# Replacements in a minibinder against a ketosteroid isomerase-like protein

The target is a ketosteroid isomerase-like protein from Pseudonocardiaceae.

Target sequence: MSSSDADEVVRAYLDAVGALDLEALADTLADDVVMDLPYAPPGFPRRVEGKADVTAFFAGMPAMITPLRFHDYRLDALADDPGSIVAQYASDARILATDRPYRNSYIARFRVRGGAITWFAEYFDPVTLVEALGGTVTMPGQEVPT

Starting binder sequence: MSFREVVEAVAEYYRELDFDVEVDGERLRVRFPEGSVEAEFEGDELVARRGGEIILVFYFPNFDPELAEFLAVNIYLASRSNR

Structure prediction before any mutation:
């Protein structure tokens, strides 16, 4: 697979997720795809296996968040594996329960084979997500004056 | 909205998918092919366990029954991650 073909598949994935277009999303995934979310906070899975389960994960999101509206893509292919793409992108969404904006920055690695994503790992700022969900993160050692 | 209402909404989502689920107040127990999961509110958090081991914890400042699909799907997915 050429790097331009892998680039096109990953862009289609990002567009589909950003719009929550589940049919378009499913079309980019291999049947045995694996999704890793290594920085996912509590309440989110860190690994999901299989196209049906990955699709289910995204199908559940509208109950919690508006479409992610992924933007500002930068995609780079690995020199020794043009079917592997490193992607950087951003989101601009809103959490329904808190009415807070959710604007995150991402770096992800995708493996594309036979025109479909077989594996990806998406890294994002968990503090941004926790705070958008209504949580609070404080620096260690901060004390209130007495 | 009460935690009981959230639990009932999640349970109803599982029933619509033909999962066997029992509700007791702010707690539910659902039977998945991979094993049974118990989810209950502990303070302000919804905690899911399988065999006594925590598999997922949710925190929202305002739990709403409209979250039911999100909660149900993520509990199900977490139940599969250790198999």
């Amino acid at each position: 697979m050429s790097s331009s073909d892998a680039d096109e598949v990953v862009r289609a994935y990002l567009d589909a997720v950003g719009a929550l277009d589940l049919e378009a999303l499913a079309d980019t995934l291999a049947d045995d795809v694996v999704m890793d979310l290594p920085y996912a906070p509590p309440g989110f899975p860190r690994r999901v296996e299989g196209k049906a389960d990955v699709t289910a994960f995204f199908a559940g999101m509208p109950a919690m968040i508006t479409p992610l509206r992924f933007h500002d893509y930068r995609l780079d292919a690995l020199a020794d594996d043009p079917g592997s793409i490193v992607a950087q992108y951003a989101s601009d969404a809103r959490i329904l329960a808190t009415d807070r904006p959710y604007r995150n920055s991402y770096i992800a690695r995708f493996r594309v084979r036979g025109g479909a994503i077989t594996w990806f790992a998406e890294y994002f700022d968990p503090v941004t997500l926790v705070e958008a969900l209504g949580g609070t993160v404080t620096m260690p050692g901060q004390e209130v004056p007495t | 909205m009460s935690f009981r209402e959230v639990v009932e909404a999640v349970a109803e989502y599982y029933r619509e998918l033909d999962f066997d689920v029992e509700v007791d107040g702010e707690r539910l127990r659902v039977r998945f092919p991979e094993g049974s999961v118990e989810a209950e509110f502990e303070g302000d958090e919804l905690v899911a366990r399988r065999g006594g081991e925590i598999i997922l914890v949710f925190y929202f400042p305002n739990f709403d029954p409209e979250l039911a699909e999100f909660l149900a799907v993520n509990i199900y997915l977490a139940s599969r991650s250790n198999r």

Every structure and binding outcome here is a computed prediction, with no experimental measurement behind it.

## E69A

The binder's E69, in helix 2, rests against target G60. Does E69A affect binding? It seems to: predicted binding improves, and this candidate becomes the running best.

A69 only grazes target G60 and A63. Those small residues offer no charge to pair with, so the gain may come from removing a carboxylate that had to shed water for little in return.

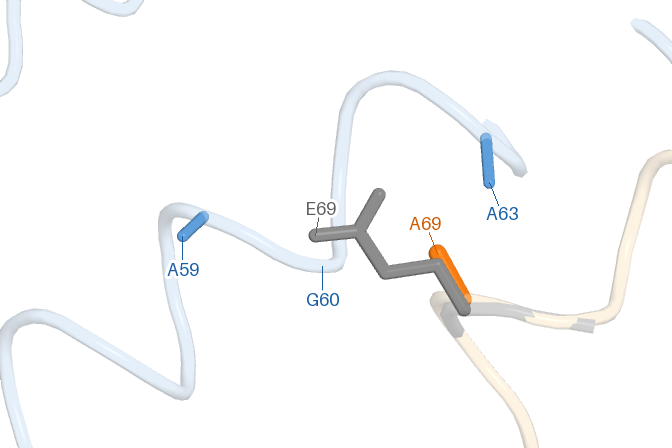
E69A beside target A59, G60 and A63, with the old side chain gray, the new one orange and the target's residues blue. Only one of the repeated predictions is pictured each time, with dashes for its possible hydrogen bonds; a bond that most other predictions lack is treated as absent in the text.

## E66Q/L67V

In the same binder helix, E66 brushes target A63 and L67 lies against target M64. What is the consequence of E66Q/L67V? Greatly reduced binding is predicted, so the running best stands.

Q66 lightly touches target A63 and L96, V67 still meets M64, and binder N74 gains a hydrogen bond to the backbone of target G43. These contacts do not explain the drop. Valine's poor fit to helices may contribute, but this pair cannot separate the two replacements.

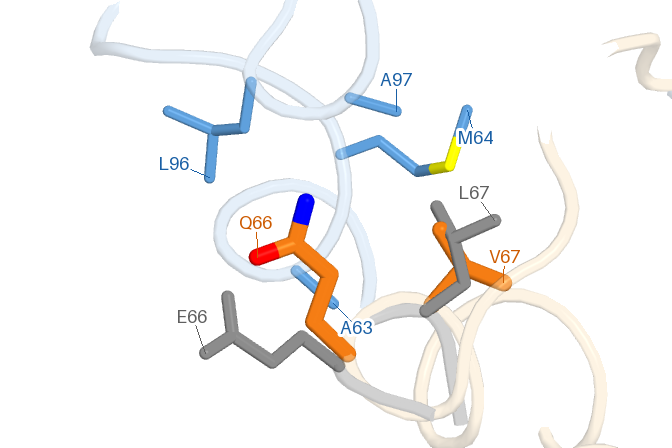
E66Q/L67V with target A63, M64, L96 and A97.

## F70L/L77I

Farther along helix 2, F70 sits against target F44 and M64, and L77 against target V48, D53 and F57. How would you rate F70L/L77I? Very harmful to predicted binding, most likely, and it is not kept.

The candidate has no reliable modelled position on the target. Both new side chains are still hydrophobic, which suggests that size or shape also matters at one or both sites.

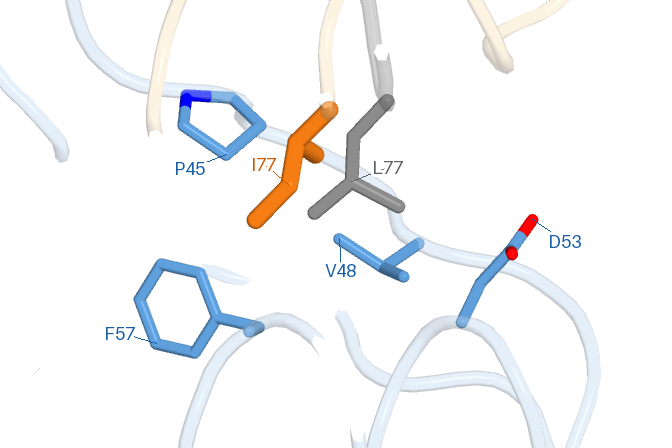
L77I with target P45, V48, D53 and F57.

## N74S/Y76M

Also in helix 2, N74 skims target G43, F44, P45 and F57, while Y76 just reaches target D53. What verdict would you give N74S/Y76M? Unfavourable: predicted binding falls far below that of the running best.

No dependable bound arrangement emerges. Even light contacts may help seat the helix, or these residues may support the binder's own fold, but neither replacement can be singled out.

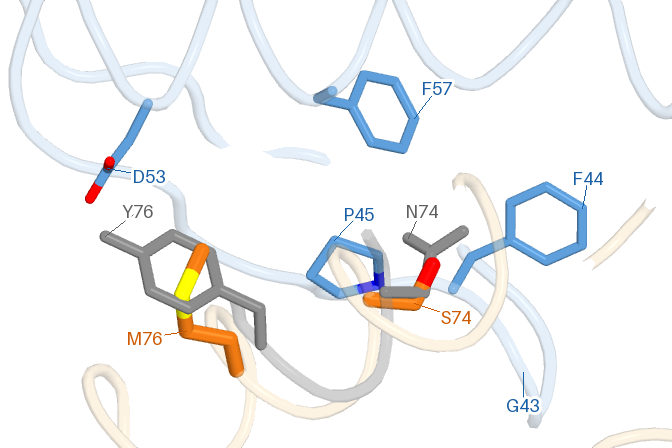
N74S/Y76M with target G43, F44, P45, D53 and F57.

## Y59K/F70W

Binder Y59, in a loop, leans on target P42, and binder F70 on target F44 and M64. Is the effect of Y59K/F70W on affinity positive, negative or null? Strongly negative in the prediction, so neither replacement is kept.

The binder can no longer be placed with confidence. Lysine gives up an aromatic face well suited to proline, and tryptophan may be too bulky for the space phenylalanine fills. Either could account for the loss.

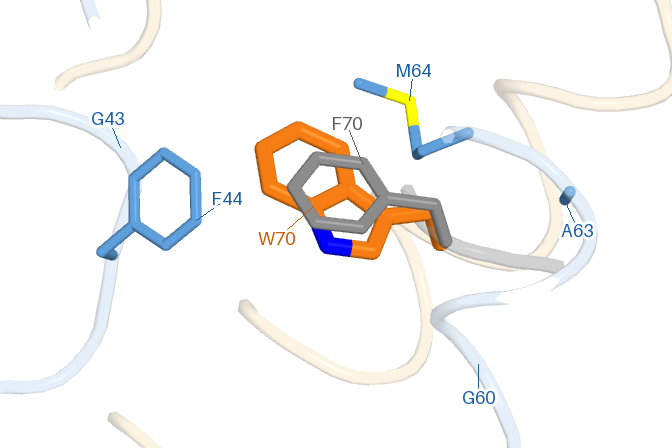
F70W with target G43, F44, G60, A63 and M64.

## L67V

Now take binder L67 alone, lying against target M64. What does L67V do to the interaction? It is predicted to loosen it severely, and leucine stays.

Here V67 has no lasting contact with the target, although binder N74 gains a hydrogen bond to the backbone of target G43 and binder L77 meets target P45. Valine is therefore enough for a large loss without E66Q. Since it did reach M64 in that earlier pair, the likely trouble goes beyond length: branching at the beta carbon, next to the backbone, suits a helix poorly.

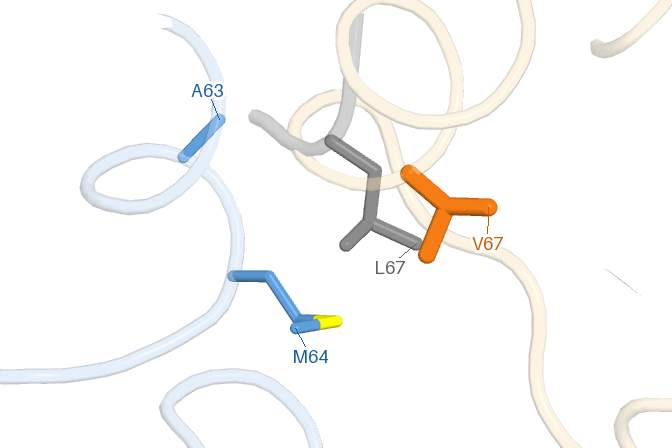
L67V with target A63 and M64.

## D18G/L56N

Binder D18 lies in a loop with no persistent target contact, while L56, in strand 5, rests on target G43. Does D18G/L56N affect binding? It seems to: computed binding improves, and both replacements join E69A in the running best.

N56 stays against G43 and adds a hydrogen bond to its backbone, while G18 remains off the interface. Glycine leaves its backbone accessible, so an amide plausibly suits it better than a hydrocarbon does. An effect of G18 on the binder's fold cannot be excluded.

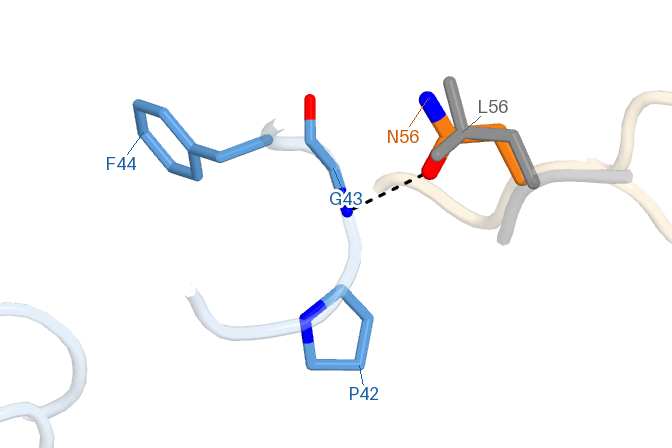
L56N with target P42, G43 and F44.

## L67I

Isoleucine has the same atoms as binder L67, the helix 2 residue against target M64. What is the consequence of L67I? Reduced binding is predicted, and the running best is unchanged.

I67 still meets M64, so that contact alone is not enough. Isoleucine shares valine's beta branch, which supports the inference that this helical position prefers leucine's shape. Its extra carbon may explain why the loss is milder than with valine.

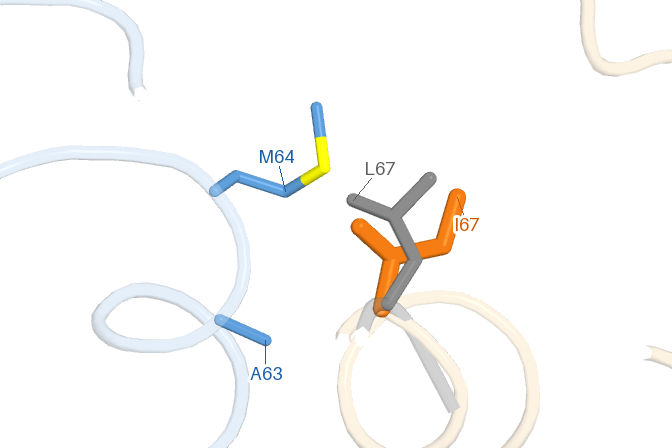
L67I with target A63 and M64.

## V57I/L67V/V73G

Binder V57, in strand 5, makes a backbone-to-backbone hydrogen bond with target G43. In helix 2, L67 meets target M64 and V73 meets target A56. How would you rate V57I/L67V/V73G? Most likely very harmful to modelled binding, and the candidate is dropped.

Its placement on the target is uncertain. L67V was already damaging alone, and glycine at 73 removes a contacting side chain and may loosen the helix. In that company, little can be learned about V57I.

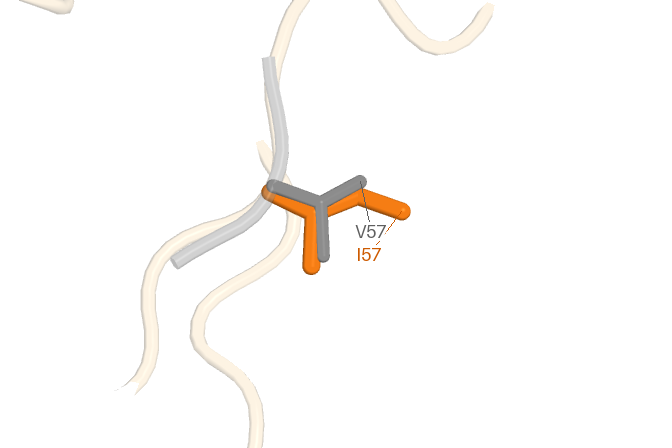
V57I laid onto the earlier design's pose, with no target residue near enough to draw.

## F3Y

Binder F3, in helix 1, has no regular contact with the target. What verdict would you give F3Y? Neutral: predicted binding is about flat, and the running best keeps F3.

Y3 does not engage the target either, so its added hydroxyl presumably has little to influence.

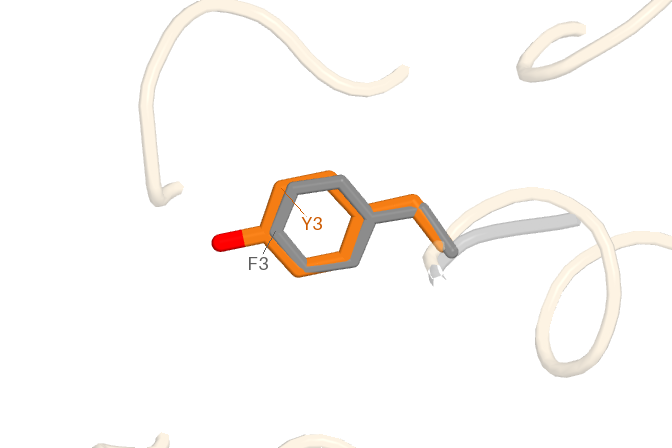
F3Y, with no target residue near enough to draw.

## F58M/P61E

Binder F58, in strand 5, covers target G43, and P61 in the following loop nestles against target T98 and G134. Is the effect of F58M/P61E on affinity positive, negative or null? The computed effect is negative and large, so the pair is discarded.

M58 still touches G43, and E61 keeps G134 while forming a salt bridge with target R100. However, binder N56 loses its hydrogen bond to G43, and binder F60 loses contact with target M64. The aromatic ring, the rigid proline or both may hold this stretch in place, and a new charge pair apparently cannot make up for disturbing it.

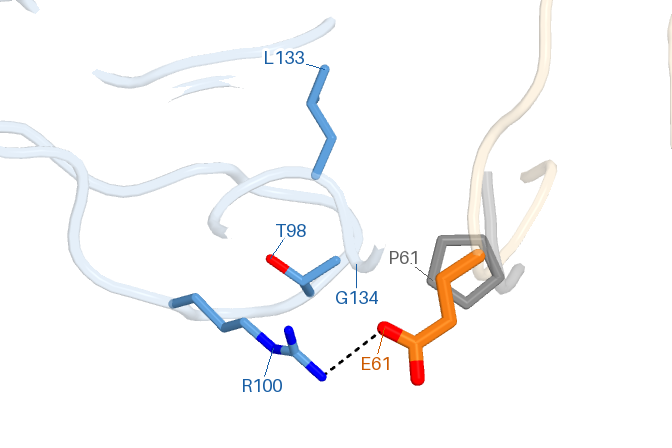
P61E with target T98, R100, L133 and G134.

## N56T/Y76H/R80Y

Binder N56 touches target G43 and hydrogen-bonds to its backbone. In helix 2, Y76 grazes target D53, while R80 lies against D53 and forms a salt bridge with it. What does N56T/Y76H/R80Y do to the interaction? It is expected to loosen it greatly, and none of the three is kept.

No convincing complex is modelled. Tyrosine cannot supply the positive charge for D53, and the shorter threonine may miss the G43 backbone, though the share of each replacement is unknown.

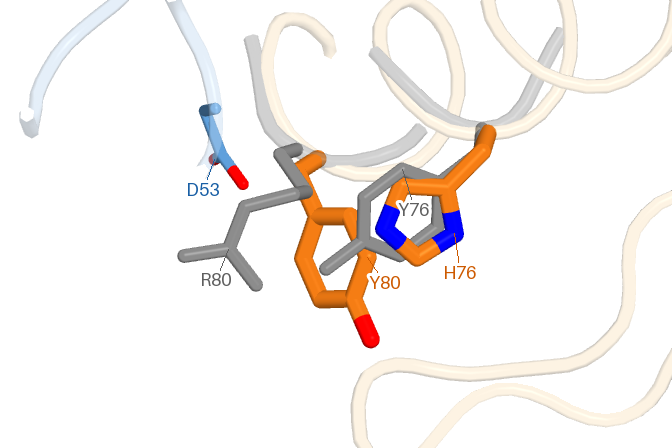
Y76H/R80Y laid onto the earlier design's pose, with target D53.

## N74K/R80N

Binder N74 lightly touches target G43, F44, P45 and F57, and binder R80 pairs with target D53. Does N74K/R80N affect binding? It seems to: predicted binding weakens sharply against the running best.

The candidate finds no trustworthy bound position. Plausibly, lysine pushes a long, charged side chain into a mostly nonpolar patch, while neutral asparagine forfeits the salt bridge. Either or both could be responsible.

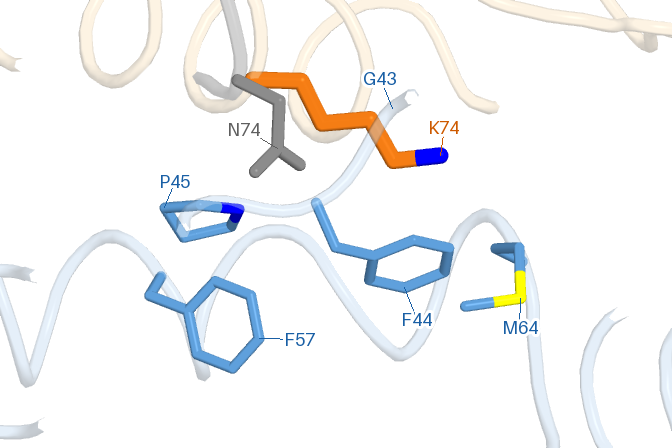
N74K laid onto the earlier design's pose, with target G43, F44, P45, F57 and M64.

## F58Y/F60L/L77R

Binder F58 rests on target G43, binder F60 reaches from its loop to target M64, A97 and L133, and binder L77 sits among target V48, D53 and F57. What is the consequence of F58Y/F60L/L77R? Much reduced binding is predicted, and the candidate is set aside.

The modelled complex is too uncertain to show new contacts. Arginine might seem a partner for D53, but it would also bring charge against the hydrophobic V48 and F57. The two replaced phenylalanines may contribute as well.

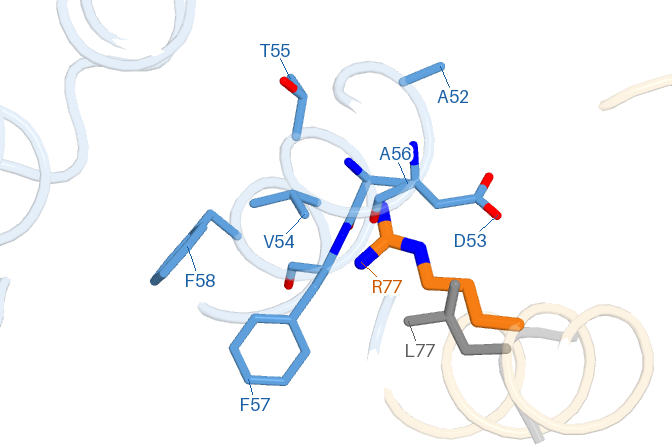
L77R laid onto the earlier design's pose, with target residues A52 through F58.

## S36E/D64P/R80K

Binder S36, in strand 3, and binder D64, in a loop, make no sustained target contact, while R80 forms the salt bridge with target D53. How would you rate S36E/D64P/R80K? Beneficial, most likely: predicted binding improves, and all three enter the running best.

K80 preserves both the packing and the salt bridge with D53. E36 and P64 stay off the interface, yet binder N62 gains a hydrogen bond to the backbone of target A97. Proline may stiffen the loop and so position N62, but no candidate isolates that effect.

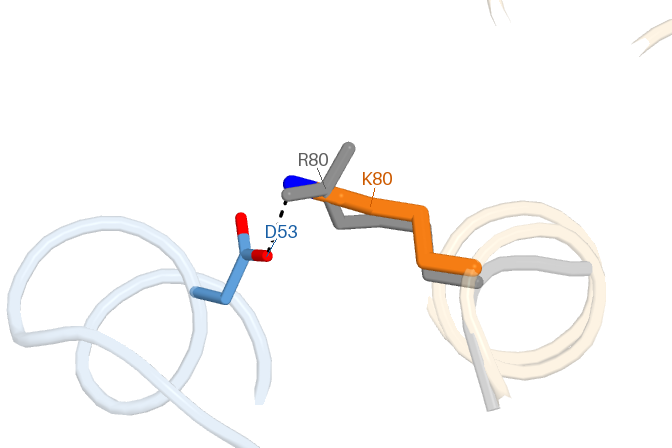
R80K with target D53.

## F60H

In the running best, the loop residue F60 presses against target M64 and L133. What verdict would you give F60H? Unfavourable: predicted binding goes down, and phenylalanine stays.

H60 settles against target A97 instead, and binder N62 loses its hydrogen bond to that residue's backbone. The smaller, more polar ring probably suits methionine and leucine less well, letting the loop shift.

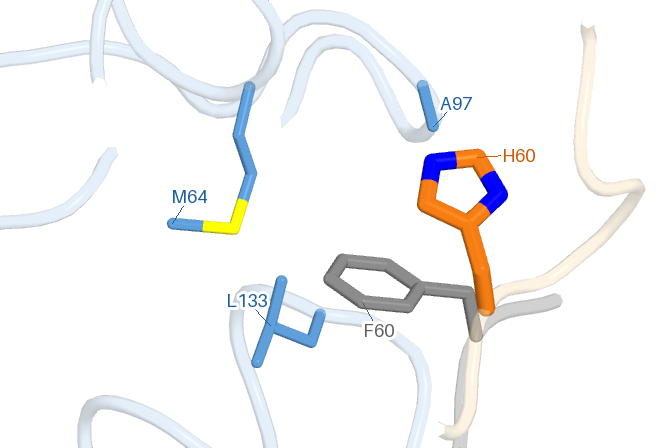
F60H with target M64, A97 and L133.

## What the predictions favor

The best design overall carries D18G/S36E/L56N/D64P/E69A/R80K. It is predicted to bind far better than the start, with a confidently modelled interface.

Final binder sequence: MSFREVVEAVAEYYRELGFDVEVDGERLRVRFPEGEVEAEFEGDELVARRGGEIINVFYFPNFPPELAAFLAVNIYLASKSNR

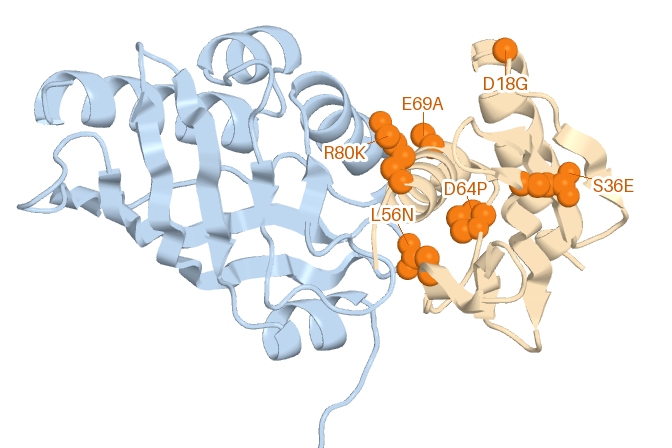
The whole final complex, with the target pale blue, the binder pale orange and the side chains that differ from the start as orange spheres.

Along binder helix 2, the predictions favor a hydrophobic face with particular shapes: L67 on target M64, F70 on target F44, G60 and M64, V73 on target A56, and L77 on target V48, D53 and F57. They prefer alanine to glutamate at binder position 69. At position 80, either arginine or lysine supplies a positive charge for target D53.

In binder strand 5, they favor hydrogen bonds to the backbone of target G43, from N56 and from the backbone of V57, with F58 alongside. The following binder loop places Y59 on target P42, the nonpolar ring of F60 on target M64 and L133, and P61 on target T98, while N62 hydrogen-bonds to the backbone of target A97.

The clearest things to avoid in the binder, each tested alone, are beta-branched residues at 67 and histidine at 60. Combined replacements also caution, less specifically, against resizing F70, putting charge at 74 or 77, removing it at 80, or disturbing the strand and loop in exchange for a new salt bridge.